# Antibody substitutions at an interface with thioredoxin 1

The target is thioredoxin 1 from *Pseudomonas*.

Target sequence: MAIIEASDEVFTKEVLQASTPVVVEFSKPGVNKYPDPKDGTVMEQANNSSRMNEILDALSVDYGDRVKFVRIDLDSNPESAKLCGIAEAPALFFIQRAPEFHLKFWIKKRIDAMLE

Starting antibody Fv, numbered sequentially along each chain: VH: QVQLVQSGAEVKKPGSSVKVSCKASGGNFNTLDIGWVRQAPGQGLEWVGSVVVLLDKPNYARKFQGRVTITADKSSNIAYMELTSLRFEDTAVYYCAREPNDDNFVNLDGGFGELGVWGQGTTVTVSS VL: QSALTQPPSASGSPGQSVTISCTGTYNDIEFGDFVSWYQQHAGKVPKLMIFEANKRPSGVPDRFSGSKSGNTASLTVSGLQAEDEADYYCSSLDLKENVPVFGGGTKLTVL

Backbone model:
């Protein structure tokens, strides 16, 4: 299932009222800029939020309908960030229903493996 | 570290109400499932109910349904338990407690009642 | 009705082992994984000693162990010490009512 791009306005509907476990990503995608050591020109590299976006896009396909993946822009959605206790990106917030699935453990394990 | 600090002792008359507070410090209050357990003098532990803080969603033991209200105030990090129509047998120490959990994880159906962190207790005495 | 039954008392001498039982009325323990045990010294708050039937929180000595078989959970305290004298409560999720329930408690005396 594709990742849901969400906001403060739809947080309750898309996250709190979801019928499946939810992985919420708070993201601030962009680029890091630094000088090229050879000639001092500006180089750009995708930041950690952009890299996490790619990982979660892949995981959302793997999990399909079993886990809902929701992406929230950190800077534009202060109420969702405050509710989840999130101050910086990238960050994940895990929501489980019923004890039959160890959501945070398995998602985190897969993310760590993909970052290697 | 994580602490639960409860309001002070209360002496109440039969038929009145009591509201006990439980302030959480440390961690993310919104991820907590705050449980309430009581213990009458010389007696065992008894489950009263709980609240899933993120949803302000209570779950009450059948014995207390209709007399207890359990709530959470996210702005102050305080959970409350209110018991109404007090009887002599409601005299007890009332504890708030929670499961150990991560700051970025919540179970919306509540926890499993494996209470690793306890408040200090609030003595409620019902006497005429 | 989903009471957990514990013996009201147990005793042992220093260095011995003692086992406290906790039996469910309905298959709460047999089909549930969330049995916990609490230690309570007189005048003190309860302390979680065992969770998920057989796991110990950090800081709990390994002489405290938990197990379950059928609809009975057990807490074993080996190498008894004087400070183990306390009340012990089991707890499980009542699968019928979907709320936790406590056993009646066991007073452990160290002779």

All structures and effects described here are computed predictions, and none has been confirmed by experiment.

## CDR-H3 and the target strand

The first mutant is VH N101R+D103E+D109N. In the starting design, VH N101 has no steady contact and D103 grazes target C84 and F93, while D109 forms a salt bridge with target R97 and a hydrogen bond to the backbone of target A98. The mutant underperforms in silico and has no reliable pose. Removing the charge opposite the arginine is a plausible cause, although the other substitutions may contribute.

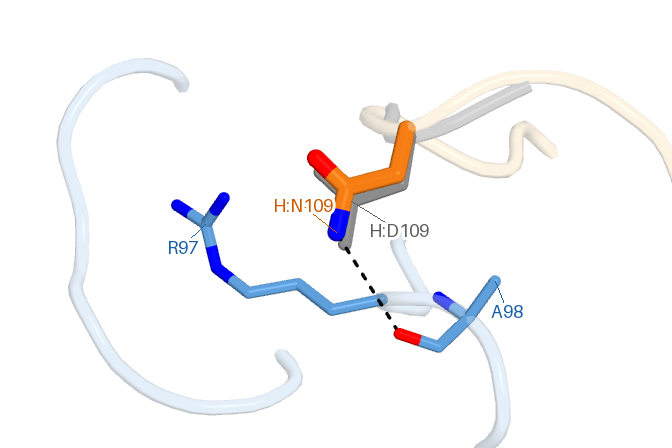
VH D109N beside target R97 and A98, with the old side chain in gray, the new one in orange and target residues in blue. Each close-up shows one of several predicted models, with close polar atoms joined by dashes; the text goes by what most predictions agree on, which may be fewer bonds.

VH V106F+L108I alters two residues that pair, backbone to backbone, with the target strand at F94 and Q96. The valine also rests against target F93 and I95, and the leucine against target L16, I95 and R97. The result is a large predicted loss. The complex cannot be modelled with confidence, but a bulky ring or a branch nearer the backbone may crowd the paired strands.

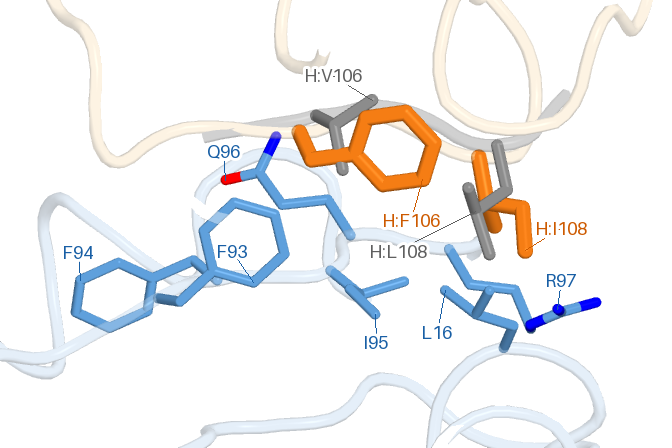
VH V106F+L108I with target L16, F93, I95 and neighboring residues.

VH V106P+D109N with VL F34R changes the same valine, the aspartate facing target R97 and a phenylalanine lying against target P99. Predicted affinity is far lower, and no dependable pose emerges. Proline has no backbone NH to donate, so it probably disrupts the strand pairing, on top of the removal of the salt-bridging charge.

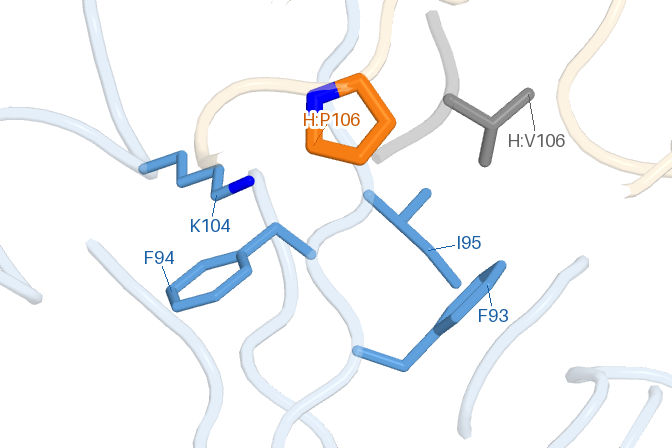
VH V106P laid onto the earlier pose, with target F93, F94, I95 and K104.

In VH N28G+D103S+N104G, the first asparagine is a hydrogen-bond partner of the target C84 backbone, and the aspartate is peripheral. VH N104 bonds to the backbone of target L92 and F94 and to target K104, while leaning on target F93. This mutant underperforms heavily in silico, with its placement unresolved. The glycines remove side-chain contacts and may also loosen both loops.

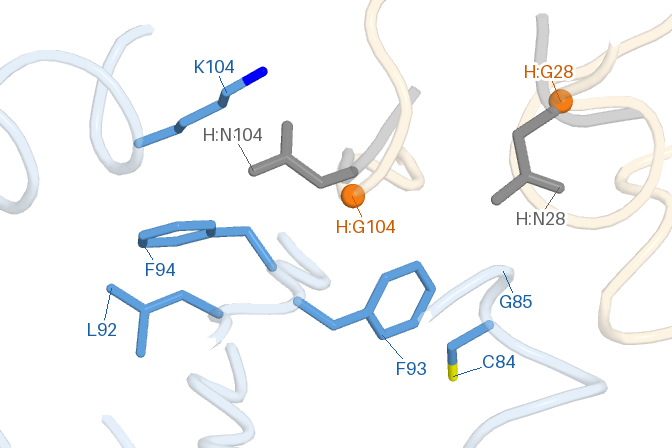
VH N104G and N28G with target C84, L92, F93, F94 and K104.

VH F105Y+F112W enlarges two aromatic residues, the first touching target F94, Q96 and K104 and the second target P99. A predicted loss follows, and the starting design remains the running best. Without a trustworthy pose, it is unclear whether the added hydroxyl or the larger ring fits poorly.

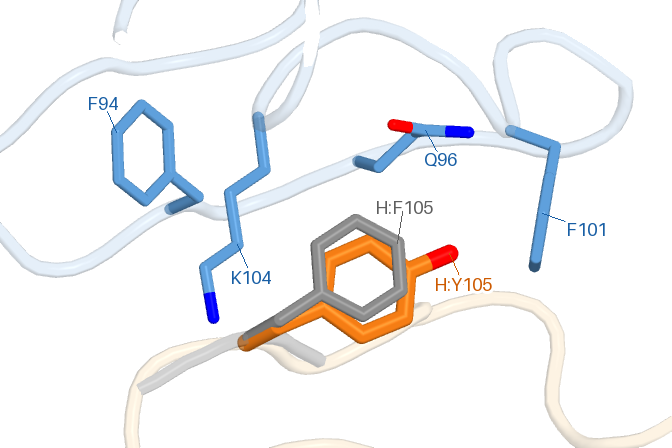
VH F105Y with target F94, Q96, F101 and K104.

## The surface around target L16, L83 and F93

The next mutant combines VH L54I+L55A with VL I29V. Both CDR-H2 leucines touch target L16, VH L54 also reaches target L83, and the VL isoleucine has no steady contact. It outperforms the starting design in silico and becomes the running best.

VH I54 keeps the leucine's partners and adds target F93, while VH A55 and VL V29 stay clear of the target. Elsewhere, VH N30 settles against target L83, VH N107 against target Q96 and VH F112 against target F101, although VH F105 and V106 lose some packing. A better fit to the nonpolar patch may explain the gain, but no substitution is isolated.

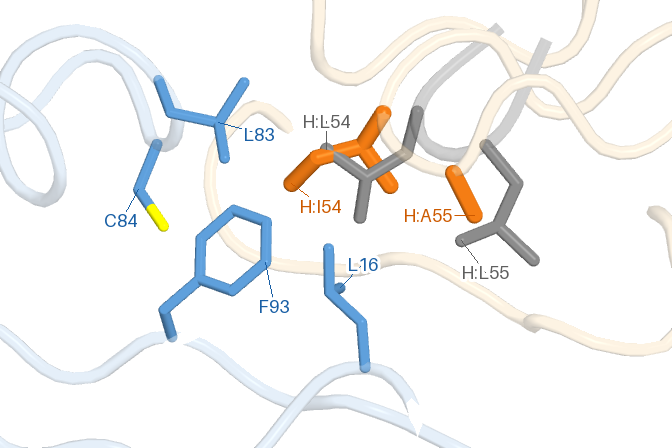
VH L54I+L55A with target L16, L83, C84 and F93.

VH T31E+N104D places acids at two positions that touch target F93, the second also hydrogen-bonded to target L92, F94 and K104. Predicted affinity falls far below that of the running best, and the pose is uncertain. Carboxylates are costly to bury against an aromatic ring, and aspartate lacks the side-chain donor that asparagine can offer a backbone carbonyl.

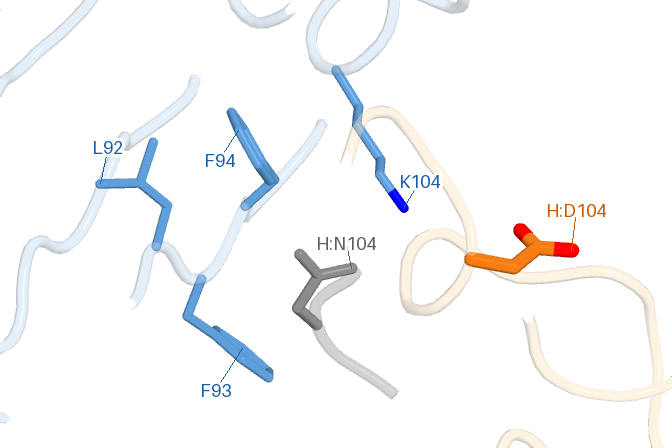
VH N104D laid onto the earlier pose, with target L92, F93, F94 and K104.

VH I54A with VL F34M trims the isoleucine lying on target L16, L83 and F93 and replaces a ring that now meets target F101 and H102. The predicted loss is large. No reliable structure is available, but alanine is probably too short to cover the patch, and methionine may be a poor stand-in for the ring.

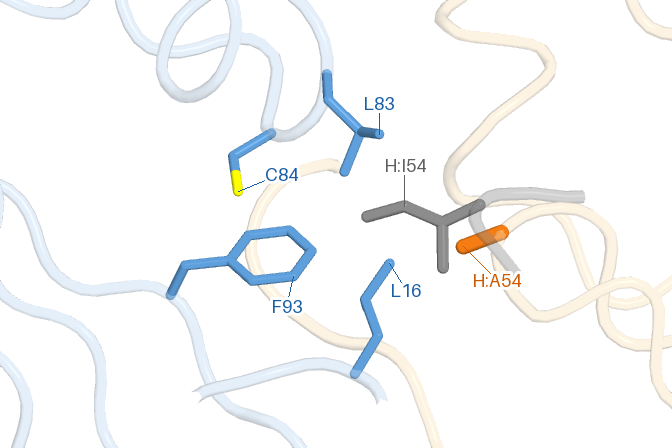
VH I54A with target L16, L83, C84 and F93.

VH I54T+D102P+F112Y changes that isoleucine again, along with an aspartate salt-bridged to target K104 and the phenylalanine on target F101. It too underperforms by a wide margin in silico and has no convincing pose. Threonine brings a hydroxyl to a nonpolar surface, while proline removes a charge and constrains CDR-H3, so several causes are possible.

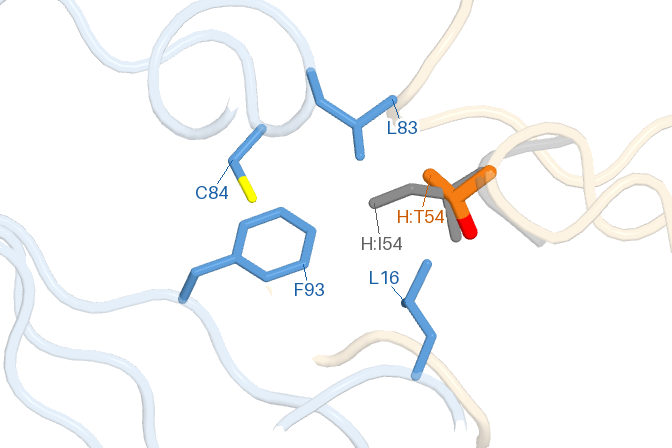
VH I54T laid onto the earlier pose, with target L16, L83, C84 and F93.

## CDR-H3 from target F93 to F101

VH N104H+V106I revisits two strand-pairing residues, both resting on target F93. Predicted affinity is essentially unchanged, and the running best stands. The histidine gives up the hydrogen bonds to target L92 and K104 but reaches target I86, and the isoleucine restores contact with target I95. The backbone pairing survives at both positions, so added packing may offset the lost polar contacts.

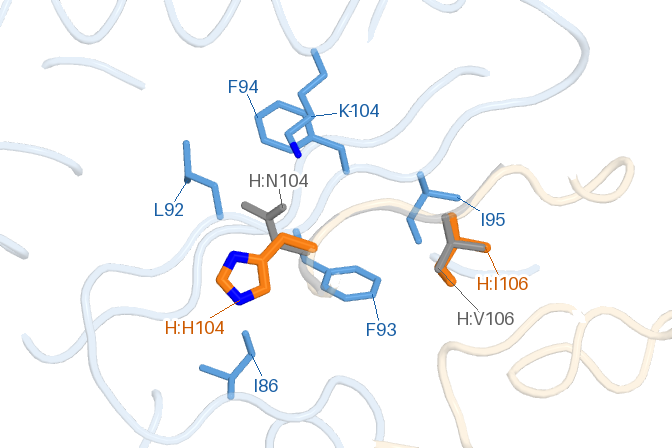
VH N104H+V106I with target I86, L92, F93, F94, I95 and K104.

VH L32D+F112L replaces a CDR-H1 leucine that has no steady contact and the ring on target F101. This brings a large predicted gain, and both substitutions pass into the running best. VH L112 still touches target F101, and VH D32 makes no steady contact. The salt bridge to target K104 moves from VH D102 to D103, VH F105 regains target F94, and VH N28 loses its hydrogen bond. The smaller residue at VH 112 may let the loop settle, but these exchanges do not readily explain so large an effect.

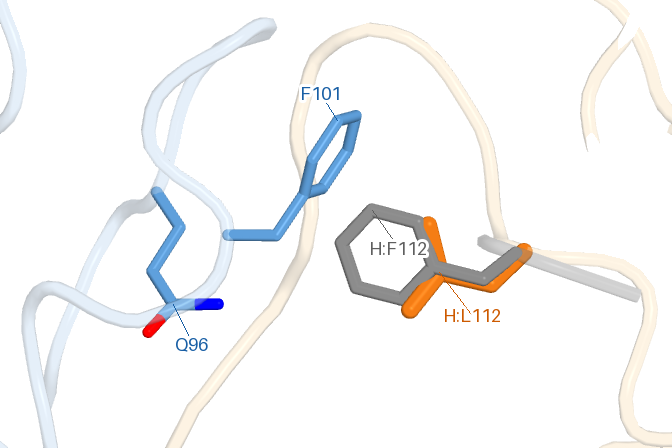
VH F112L with target Q96 and F101.

## The loop at target R97 and A98

VH D109A with VL E30G+L93V shortens the aspartate bonded to target R97 and A98, a glutamate that brushes target P99 and a leucine on target F101. Predicted affinity is much lower. The alanine only skims target Q96 and A98, and neither new VL residue holds a contact. The missing salt bridge and the lost packing on target F101 are both likely costs.

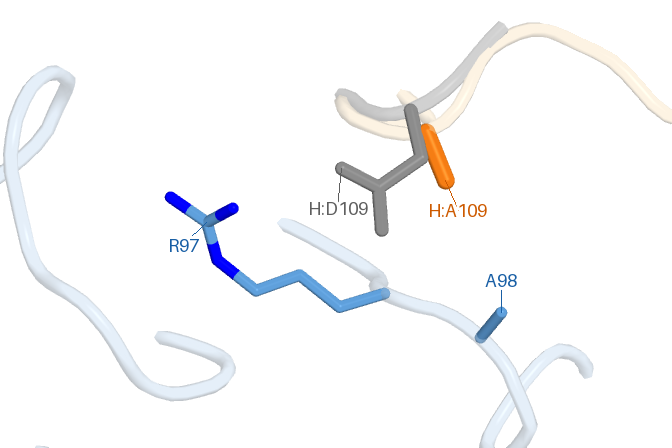
VH D109A with target R97 and A98.

In VH K57L+D109N with VL D33Y, the lysine sits near the like charge of target R97, the VH aspartate pairs with that arginine, and the VL aspartate has no steady contact. The mutant underperforms badly in silico. The asparagine still lies against target R97 but forms no salt bridge, and neither of the other new residues engages the target. The pose shifts, parting VL F34 from target F101 and VH N107 from target Q96. Any relief of repulsion appears too small to compensate.

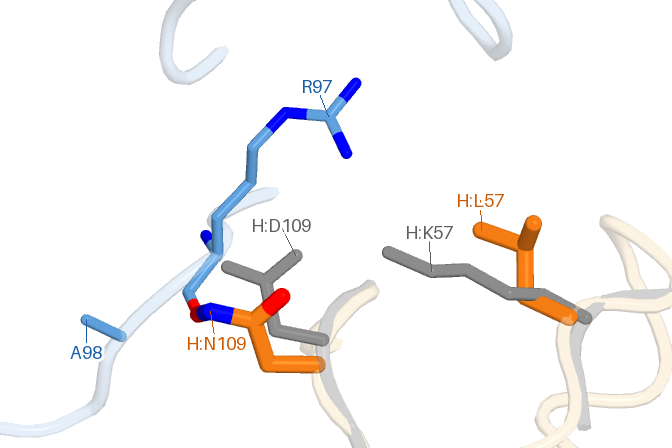
VH D109N and K57L with target R97 and A98.

VH N30L+D109N couples the same neutralization with a change to the asparagine resting on target L83. Again the predicted loss is large. VH L30 retains that contact, and VH N109 bonds to the backbone of target R97 in place of the former salt bridge and bond to A98. VH I54 also slips off target L16. Every mutant lacking VH D109 fares worse, which suggests that its charge matters, although it is never changed alone.

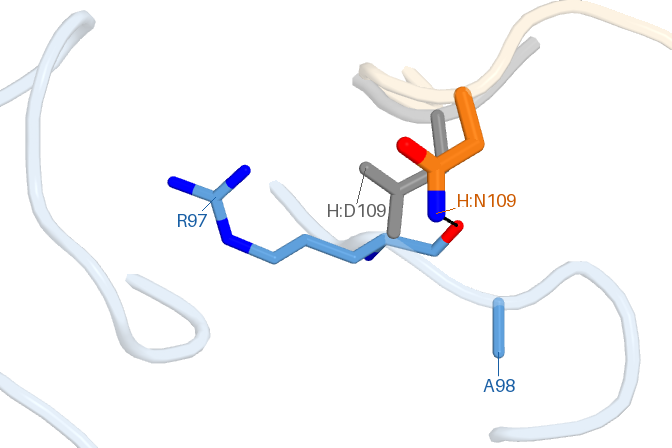
VH D109N with target R97 and A98.

## CDR-H2 and CDR-L3

VH I54F with VL N98I replaces the isoleucine on target L16, L83 and F93 and an asparagine in faint contact with target A98. Predicted affinity is higher, and this mutant becomes the running best. The phenylalanine keeps the earlier partners and extends to target F11, C84 and I95. VL I98 packs against target A98, and VH L108 regains target L16. The ring probably fills the hydrophobic patch more completely, though the VL substitution may share the credit.

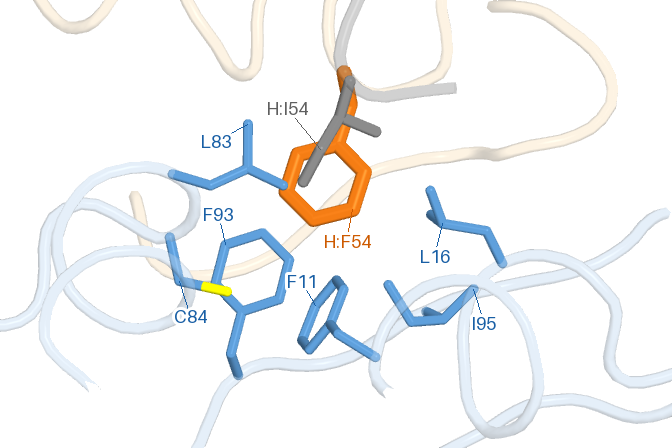
VH I54F with target F11, L16, L83, C84, F93 and I95.

## The interface as a whole

This last mutant is the best overall, carrying VH L32D+L54F+L55A+F112L and VL I29V+N98I. Its interface is modelled with confidence, and it far outperforms the starting design in silico.

Final sequence: VH: QVQLVQSGAEVKKPGSSVKVSCKASGGNFNTDDIGWVRQAPGQGLEWVGSVVVFADKPNYARKFQGRVTITADKSSNIAYMELTSLRFEDTAVYYCAREPNDDNFVNLDGGLGELGVWGQGTTVTVSS VL: QSALTQPPSASGSPGQSVTISCTGTYNDVEFGDFVSWYQQHAGKVPKLMIFEANKRPSGVPDRFSGSKSGNTASLTVSGLQAEDEADYYCSSLDLKEIVPVFGGGTKLTVL

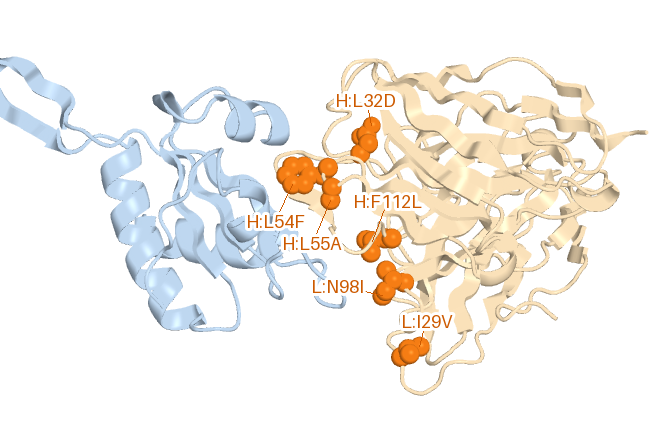
The final complex, with the target in pale blue, the binder in pale orange and side chains that differ from the start as orange spheres.

Because substitutions are always tested together, the preferences at individual positions are inferences. The predictions favor a CDR-H3 that pairs its backbone with target F94 and Q96 through VH 104, 106 and 108. Asparagine or histidine suits VH 104, valine or isoleucine suits VH 106, and phenylalanine and leucine are retained at VH 105 and 108. Acidic residues flank this strand, with VH D109 facing target R97 and an aspartate at VH 102 or 103 facing target K104.

The predictions also favor a large hydrophobic side chain at VH 54, with phenylalanine covering the most of the patch around target L16, L83 and F93. Target F101 is best met by VH L112, VL F34 and VL L93, and target A98 accepts isoleucine at VL 98.

They disfavor a neutral residue at VH 109, a small or polar one at VH 54, proline or phenylalanine at VH 106, glycine at VH 104, acids against target F93 and larger aromatics at VH 112.